Side-chain swaps in a minibinder against a VRR-NUC domain protein

A tryptophan on a helix, flanked by arginine and leucine, marks the binding site on the target, a VRR-NUC domain-containing protein from Endozoicomonadaceae. The starting binder has 70 residues in three helices.

Target sequence: MTVIKTKPRPKTARKKPTEYEDNELTAFMNWMRCRHPTRFVYLFHPPNGGHRNKVTGAKLKRMGVKRGVPDVFYMEGRGCYSGLVVEFKATPPKDSVVSKEQREWIDRLRAQRFRAVVCKGFEAIKKEFEWYLSLPDNRTIEERDRVY

Starting binder: QALSREEQMEQVRALLRQLRRNGFDPNSFRYRFAENLLRYLERGMDPAAAQRAAFEEALEELEEEQRRRQ

Predicted structure:
Amino acid sequence: MTVIKTKPRPKTARKKPTEYEDNELTAFMNWMRCRHPTRFVYLFHPPNGGHRNKVTGAKLKRMGVKRGVPDVFYMEGRGCYSGLVVEFKATPPKDSVVSKEQREWIDRLRAQRFRAVVCKGFEAIKKEFEWYLSLPDNRTIEERDRVY
Amino acid sequence: QALSREEQMEQVRALLRQLRRNGFDPNSFRYRFAENLLRYLERGMDPAAAQRAAFEEALEELEEEQRRRQ
């Protein structure tokens, strides 16, 4: 099993909020990989801050890519939810402000029966995932909720 | 460290196999997401951009279908 490495940067008077977030989120991804290895296949985390002007097919996809996409997708439906999506922030007071674009994403996801939340810090996202995983399997519910 | 492109493609293929094995509707959000993501990765798109684009496209498809039904 490949462990996602966390390498803290040297401390300065002030780091960017994304650096604090990246460190804590990497720790969470490693925790999930170690504690729930069979569920890790459902877990996705696009890194923050990538440039949309990449050489390959980025132009073809730019129109569909918007700022504010949540940090973590867990693609297993449970309870009444189609999946769990988390906008991740560092532990306060290192947390950044939730942007308008991020709030709009959360609202759209909730309208589609996702559990969509903001989690501030490793302990918060861990608790949220533990709660979500405690919900009953909803494979049958998801099939009934398909609009076709 | 972020997953390599090949590692992410393997993760997505594993997700698709599980969805097929469990009989999920190919039109479901997570199925569309996985198919979109694999397509973008195969075309050479940056993995982070691919995940964001695949997620947004799948959501837009679902929202569009809901509008057509009303």

Every structure and binding effect described here is computed, not measured. Each mutant carries swaps in the binder and is compared with the incumbent, the best design so far.

F29Y adds a hydroxyl to a helix 2 ring lying against target M75 and F114. The mutant should bind far less avidly than the incumbent. No reliable pose emerges, perhaps because this nonpolar patch accommodates a hydroxyl poorly.

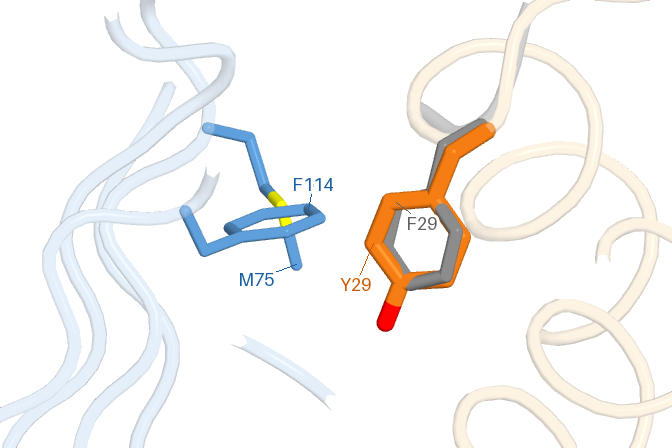
F29Y overlaid on the earlier pose, with the old side chain gray, the new one orange, and target M75 and F114 blue. Here and below, any dashes link polar atoms that lie close in one sampled model; some don't hold up in repeat predictions, and the text doesn't count them.

R69E reverses a charge at the end of helix 3, where arginine grazes target V147 and Y148. The mutant is predicted to perform about on par with the incumbent. Glutamate finds no lasting partner, suggesting that this position contributes little.

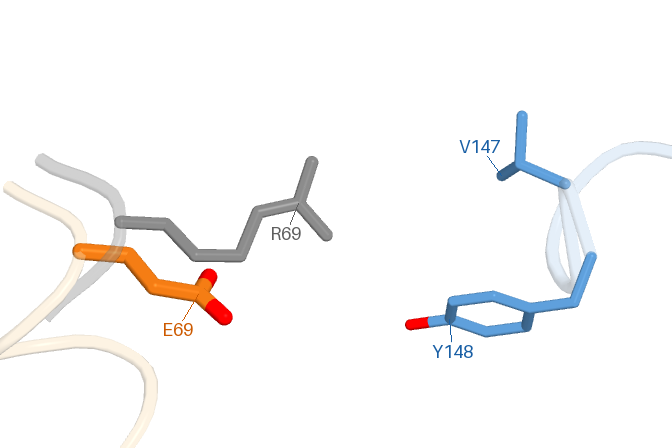
R69E with target V147 and Y148.

L59N replaces a helix 3 leucine nestled among target W105, R108, L109 and Q112. The computed change in binding is a large decrease. The complex cannot be modelled confidently, and burying a polar amide here is probably costly.

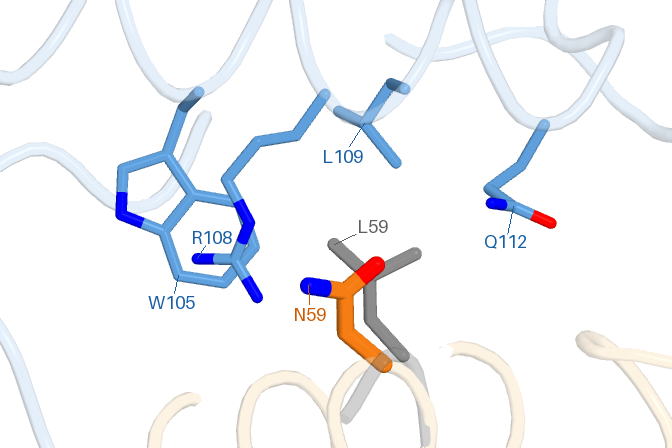
L59N overlaid on the earlier pose, with target W105, R108, L109 and Q112.

Q66R replaces a helix 3 glutamine that hydrogen-bonds to target Q112. Were the binder to take on this swap, the expected result would be improved binding. Arginine keeps the bond and also lies against Q112, plausibly through its longer chain. This mutant becomes the incumbent.

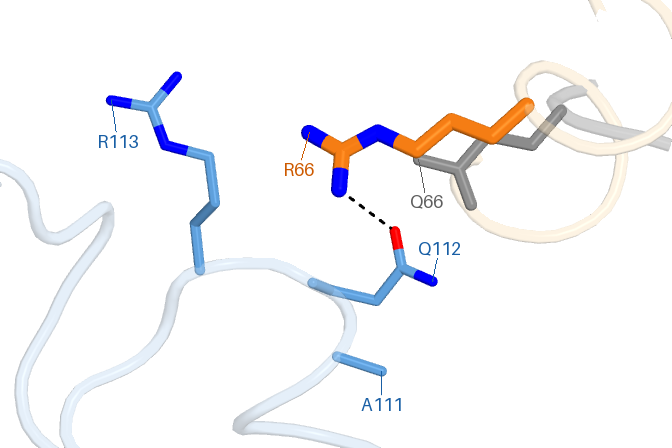
Q66R with target A111, Q112 and R113.

L59M puts a flexible nonpolar chain where leucine meets target W105, R108, L109 and Q112. Once it is in the sequence, predicted affinity is about unchanged. Methionine reaches the same residues and seems an adequate substitute, but the incumbent keeps leucine.

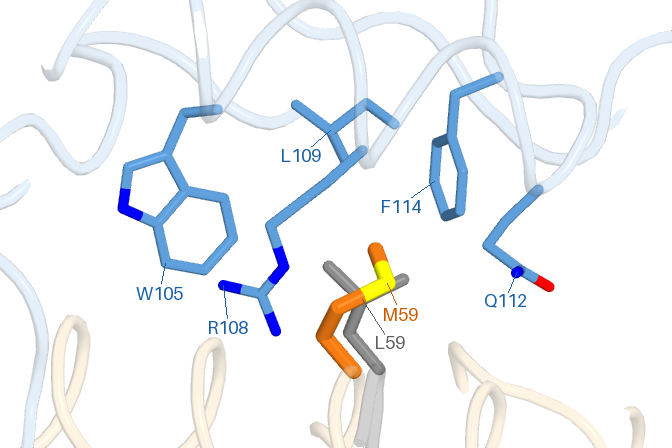
L59M with target W105, R108, L109 and Q112.

The next mutant combines F24W, F33H, A53G and F55I. Loop residue F24 touches target R139, F33 on helix 2 covers target F44, F73 and M75, and A53 on helix 3 brushes target M63 and V65. Nearby F55 sits among target F73, M75, V85, W105 and L109. The mutant should bind much less avidly than the incumbent. It has no dependable pose. Losing two central phenylalanines may matter, as may glycine loosening the helix.

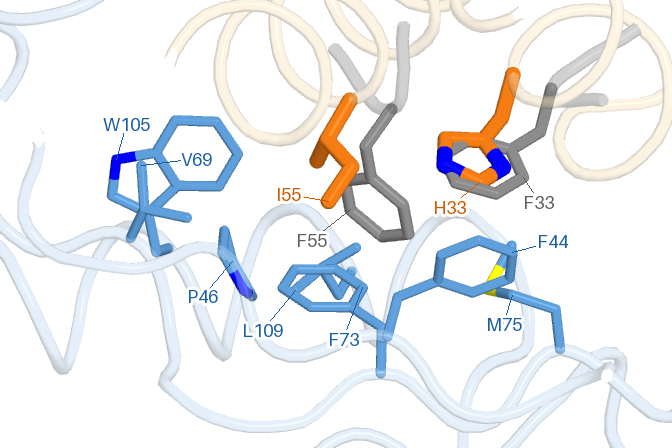
F55I and F33H with target F44, F73, M75, W105 and L109.

F33I alone removes the ring that covers target F44, F73 and M75. The mutant is predicted to perform far worse than the incumbent. The pose shifts and isoleucine only skims M75, so nonpolar character without the ring's reach appears insufficient.

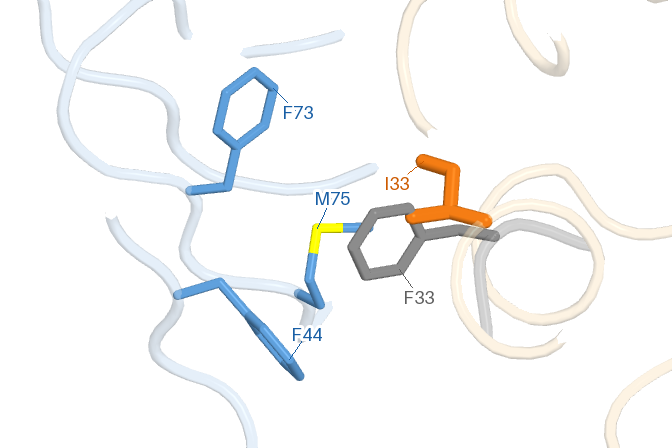
F33I with target F44, F73 and M75.

F24Y and F33E alter the ring beside target R139 and the ring over target F44, F73 and M75. Computed binding falls steeply. No convincing pose is found. A charge in the nonpolar patch is a likely cause, though the swaps are not separated.

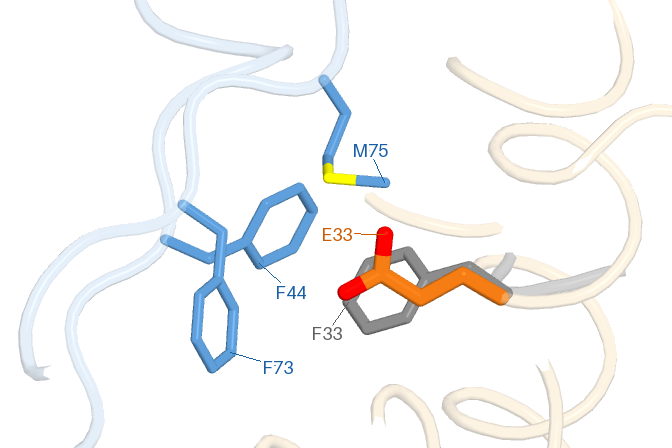
F33E overlaid on the earlier pose, with target F44, F73 and M75.

F55L and E63I change helix 3, where F55 contacts the target's nonpolar cluster around F73 and W105, and E63 touches target Q112 and forms a salt bridge with R108. Were the binder to adopt both, a large loss of binding would be expected. Leucine retains only target F73, and isoleucine merely grazes Q112. Either the lost bridge or the reduced packing could contribute.

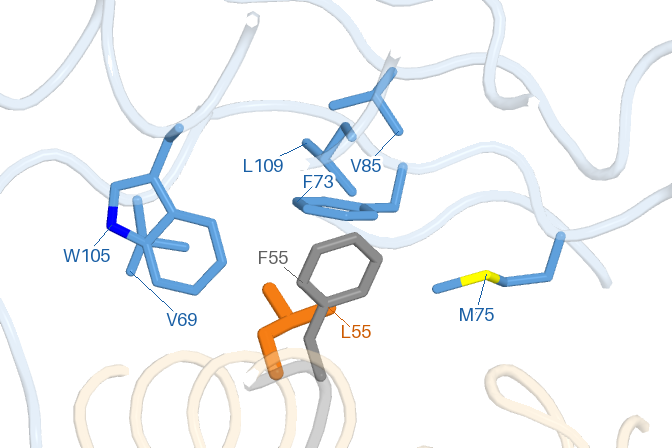
F55L with target F73, M75, V85, W105 and L109.

N22R, D25S, Y40L and E65Y come together. N22 on helix 1 brushes target R139 and loop residue D25 touches target R146, while Y40 on helix 2 and E65 on helix 3 lack steady partners. With these swaps in place, predicted affinity is higher. R22 hydrogen-bonds to target Y42 and forms salt bridges with E76 and D137, despite the nearby positive R139. Y65 rests on target R146, V147 and Y148, while S25 and L40 make no lasting contact. The new bridges and ring packing may share the credit, and all four swaps carry forward.

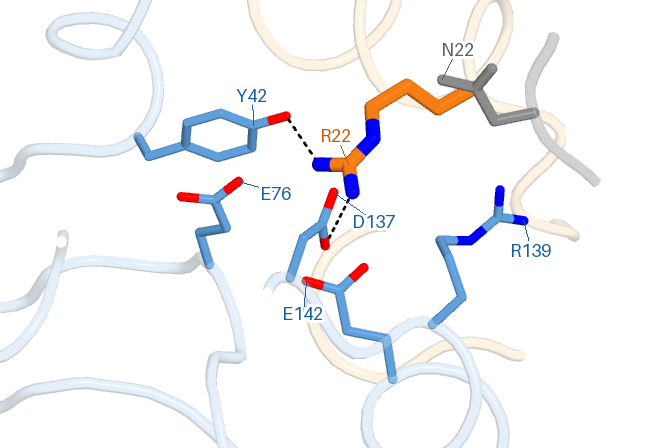
N22R with target Y42, E76, D137 and R139.

E63D shortens the acid that lies along target R108 and Q112 and pairs with the charge of R108. The mutant should bind far less avidly than the incumbent. Aspartate keeps the salt bridge and hydrogen-bonds to Q112 but loses the packing, suggesting that charge alone is not enough.

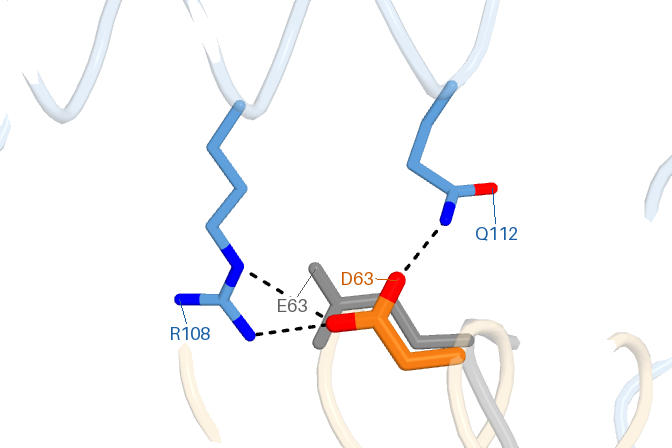
E63D with target R108 and Q112.

Y65F removes the hydroxyl from the ring on target R146, V147 and Y148. The mutant is expected to perform much like the incumbent. The same contacts persist, so the hydroxyl seems dispensable, although tyrosine stays.

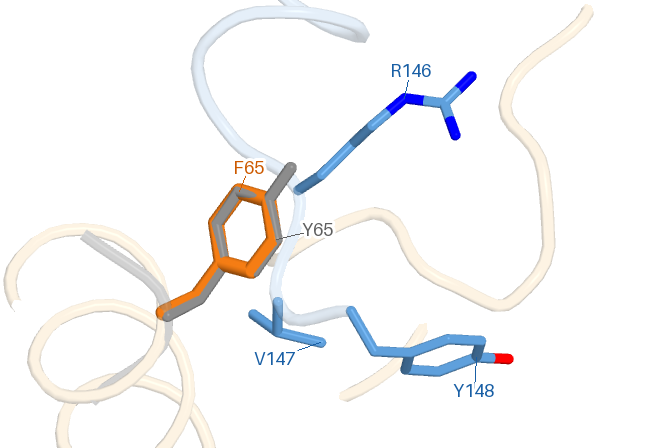
Y65F with target R146, V147 and Y148.

Q11F is paired with L59M. Q11 on helix 1 touches target F44 and hydrogen-bonds to the backbone of L43, while L59 occupies the patch around target W105. The predicted effect on binding is a large decrease. F11 meets target V41 and F44 but loses the bond, and M59 keeps leucine's partners. Since L59M was tolerated in an earlier design, Q11F is the likelier cause.

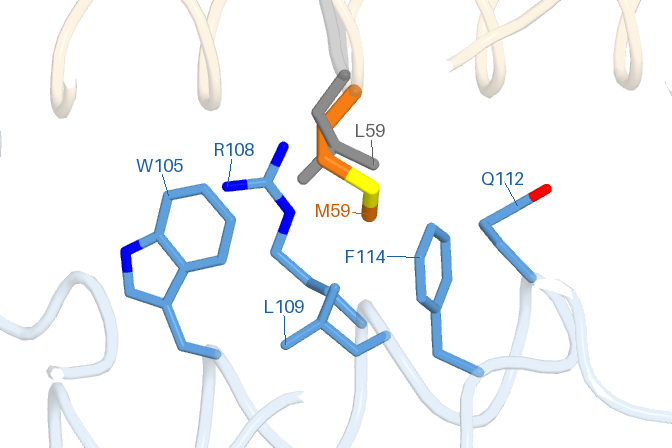
L59M with target W105, R108, L109 and Q112.

Q11F and L59A alter those same contacts, joined by E61F and R68L on helix 3. E61 touches target V147, and R68 has no steady partner. Were the binder to take all four, modelled binding would drop sharply. It docks differently, with F11 against target C80, Y81 and R113, A59 grazing target R144, and F61 and L68 unengaged. Weakening two anchors may undo the original fit.

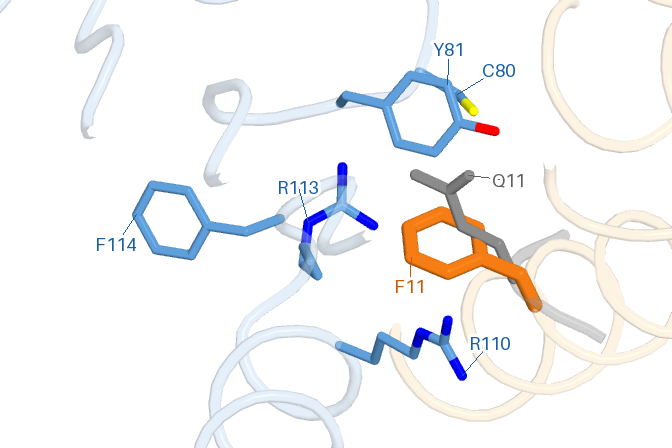
Q11F with target C80, Y81 and R113, the old binder overlaid on the new pose.

Q11E, F33R, R52K and E56K span all three helices. Q11 and F33 both meet target F44. R52 contacts target P46, V65 and V69 and bonds to the backbone of P47, while E56 touches target K66 and W105 and pairs with R108. Once these swaps are in, predicted affinity is far lower. No trustworthy pose remains. Charge in the nonpolar patch and lysine facing target R108 are both plausible causes.

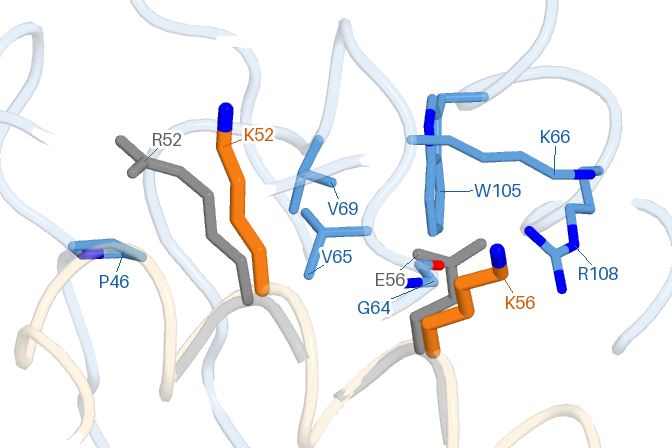
R52K and E56K overlaid on the earlier pose, with target P46, K66, W105 and R108.

Another mutant carries N27E, A53I, L62V and Y65L. Loop residue N27 touches target R146 and bonds to the backbones of V147 and Y148, the stretch that binder Y65 covers. On helix 3, L62 touches target D145 and A53 has no stable contact. The mutant should bind much less avidly than the incumbent. I53 gains target V65, but E27 and V62 make only glancing contacts and L65 disengages, suggesting a weaker hold on the target's tail.

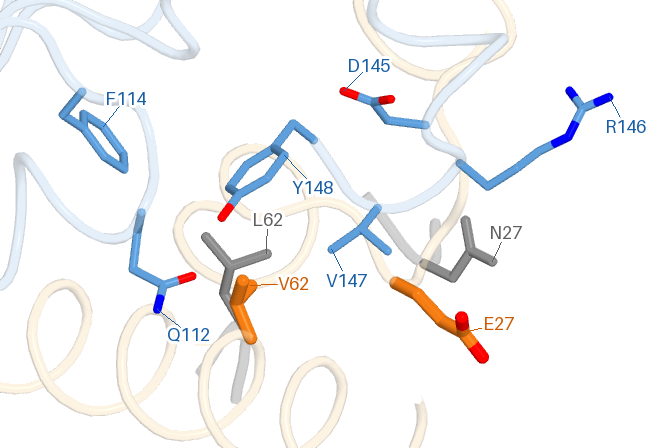
N27E and L62V with target Q112, D145, R146, V147 and Y148.

Q18M, P26S, A53V and R66Y follow. Q18 on helix 1 skims target Y42, loop residue P26 skims target Y148, and A53 is unengaged. R66 hydrogen-bonds to target Q112 and pairs with D145, near R113. The mutant is predicted to perform far worse than the incumbent. None of the new side chains makes more than light contact, and the loss of R66's polar bonds may explain the decline.

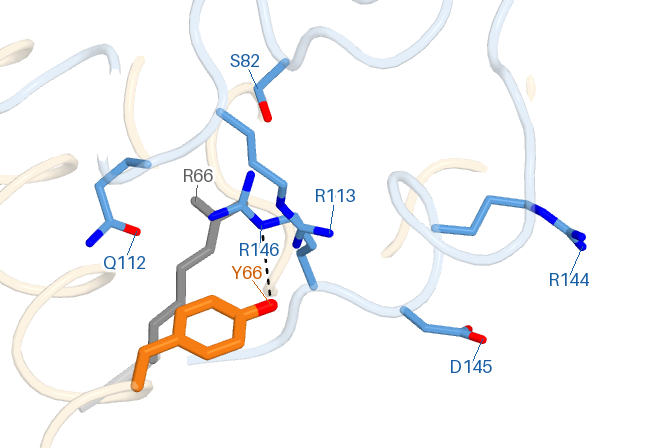
R66Y with target Q112, R113 and D145.

R30P is combined with F55L. R30, early in helix 2, bonds to the backbones of target M75 and S82, touches E142 and pairs with D145. F55 contacts target F73, M75, W105 and L109. The computed change in binding is an increase. The pose shifts, placing P30 on target M75 and L55 on target P46 and F73. Binder L15, Q18 and F29 gain target M75, V41 and F73, respectively. This reseating may offset the lost bonds, but neither swap is tested alone. Both carry forward.

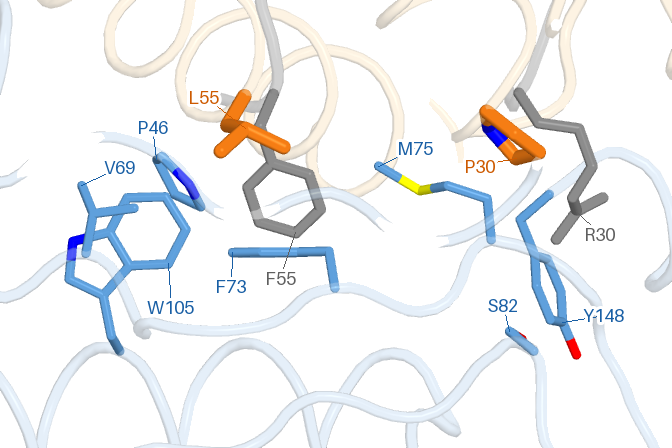
F55L and R30P with target P46, F73, M75, S82 and W105.

V12L and A14Y enlarge helix 1 residues that lightly touch target F44 and V41, respectively. Were the binder to accept both, a large loss of binding would be expected. Each packs more fully on its partner, but binder L15 loses target M75, and Q18 loses target V41 and its bond to Y42. The added bulk may displace these neighbors.

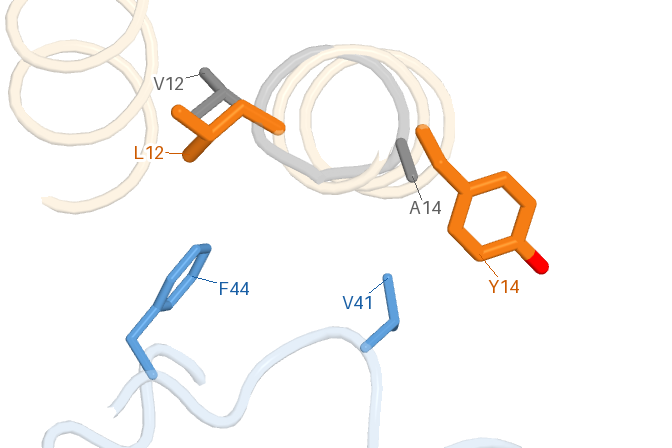
V12L and A14Y with target V41 and F44.

The best design overall carries N22R, D25S, R30P, Y40L, F55L, E65Y and Q66R. It is predicted to bind far better than the starting binder, with a confidently modelled interface.

Final binder: QALSREEQMEQVRALLRQLRRRGFSPNSFPYRFAENLLRLLERGMDPAAAQRAALEEALEELEEYRRRRQ

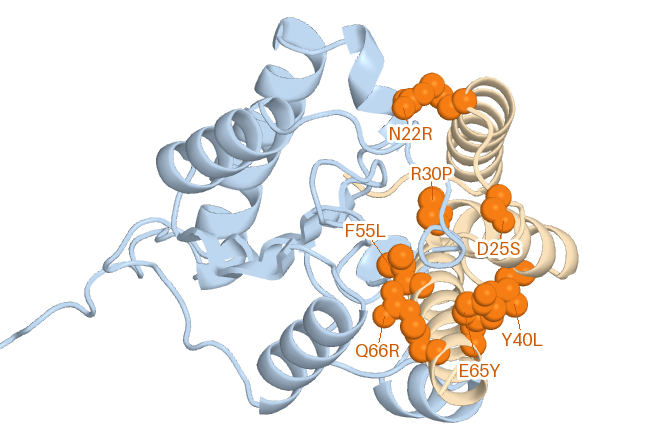
The final complex, with the target pale blue, the binder pale orange, and side chains that differ from the start as orange spheres.

The predictions favor a nonpolar center, with binder phenylalanines at 29 and 33 over target F44, F73, M75 and F114, and leucine or methionine at 59 against target W105 and L109. Position 55 depends on context, since leucine accompanies a gain with R30P and a loss with E63I. Around this center, the favored design sets Q11 on target F44, R52 along the target's P46 loop, R22 against target E76 and D137, and glutamates at 56 and 63 against target R108. Either tyrosine or phenylalanine serves at 65. Arginine is favored at 66, although its bond to target Q112 is absent from the final pose. The predictions disfavor adding polarity at 29 or 59, removing the ring at 33, shortening the acid at 63, and enlarging 12 and 14 together.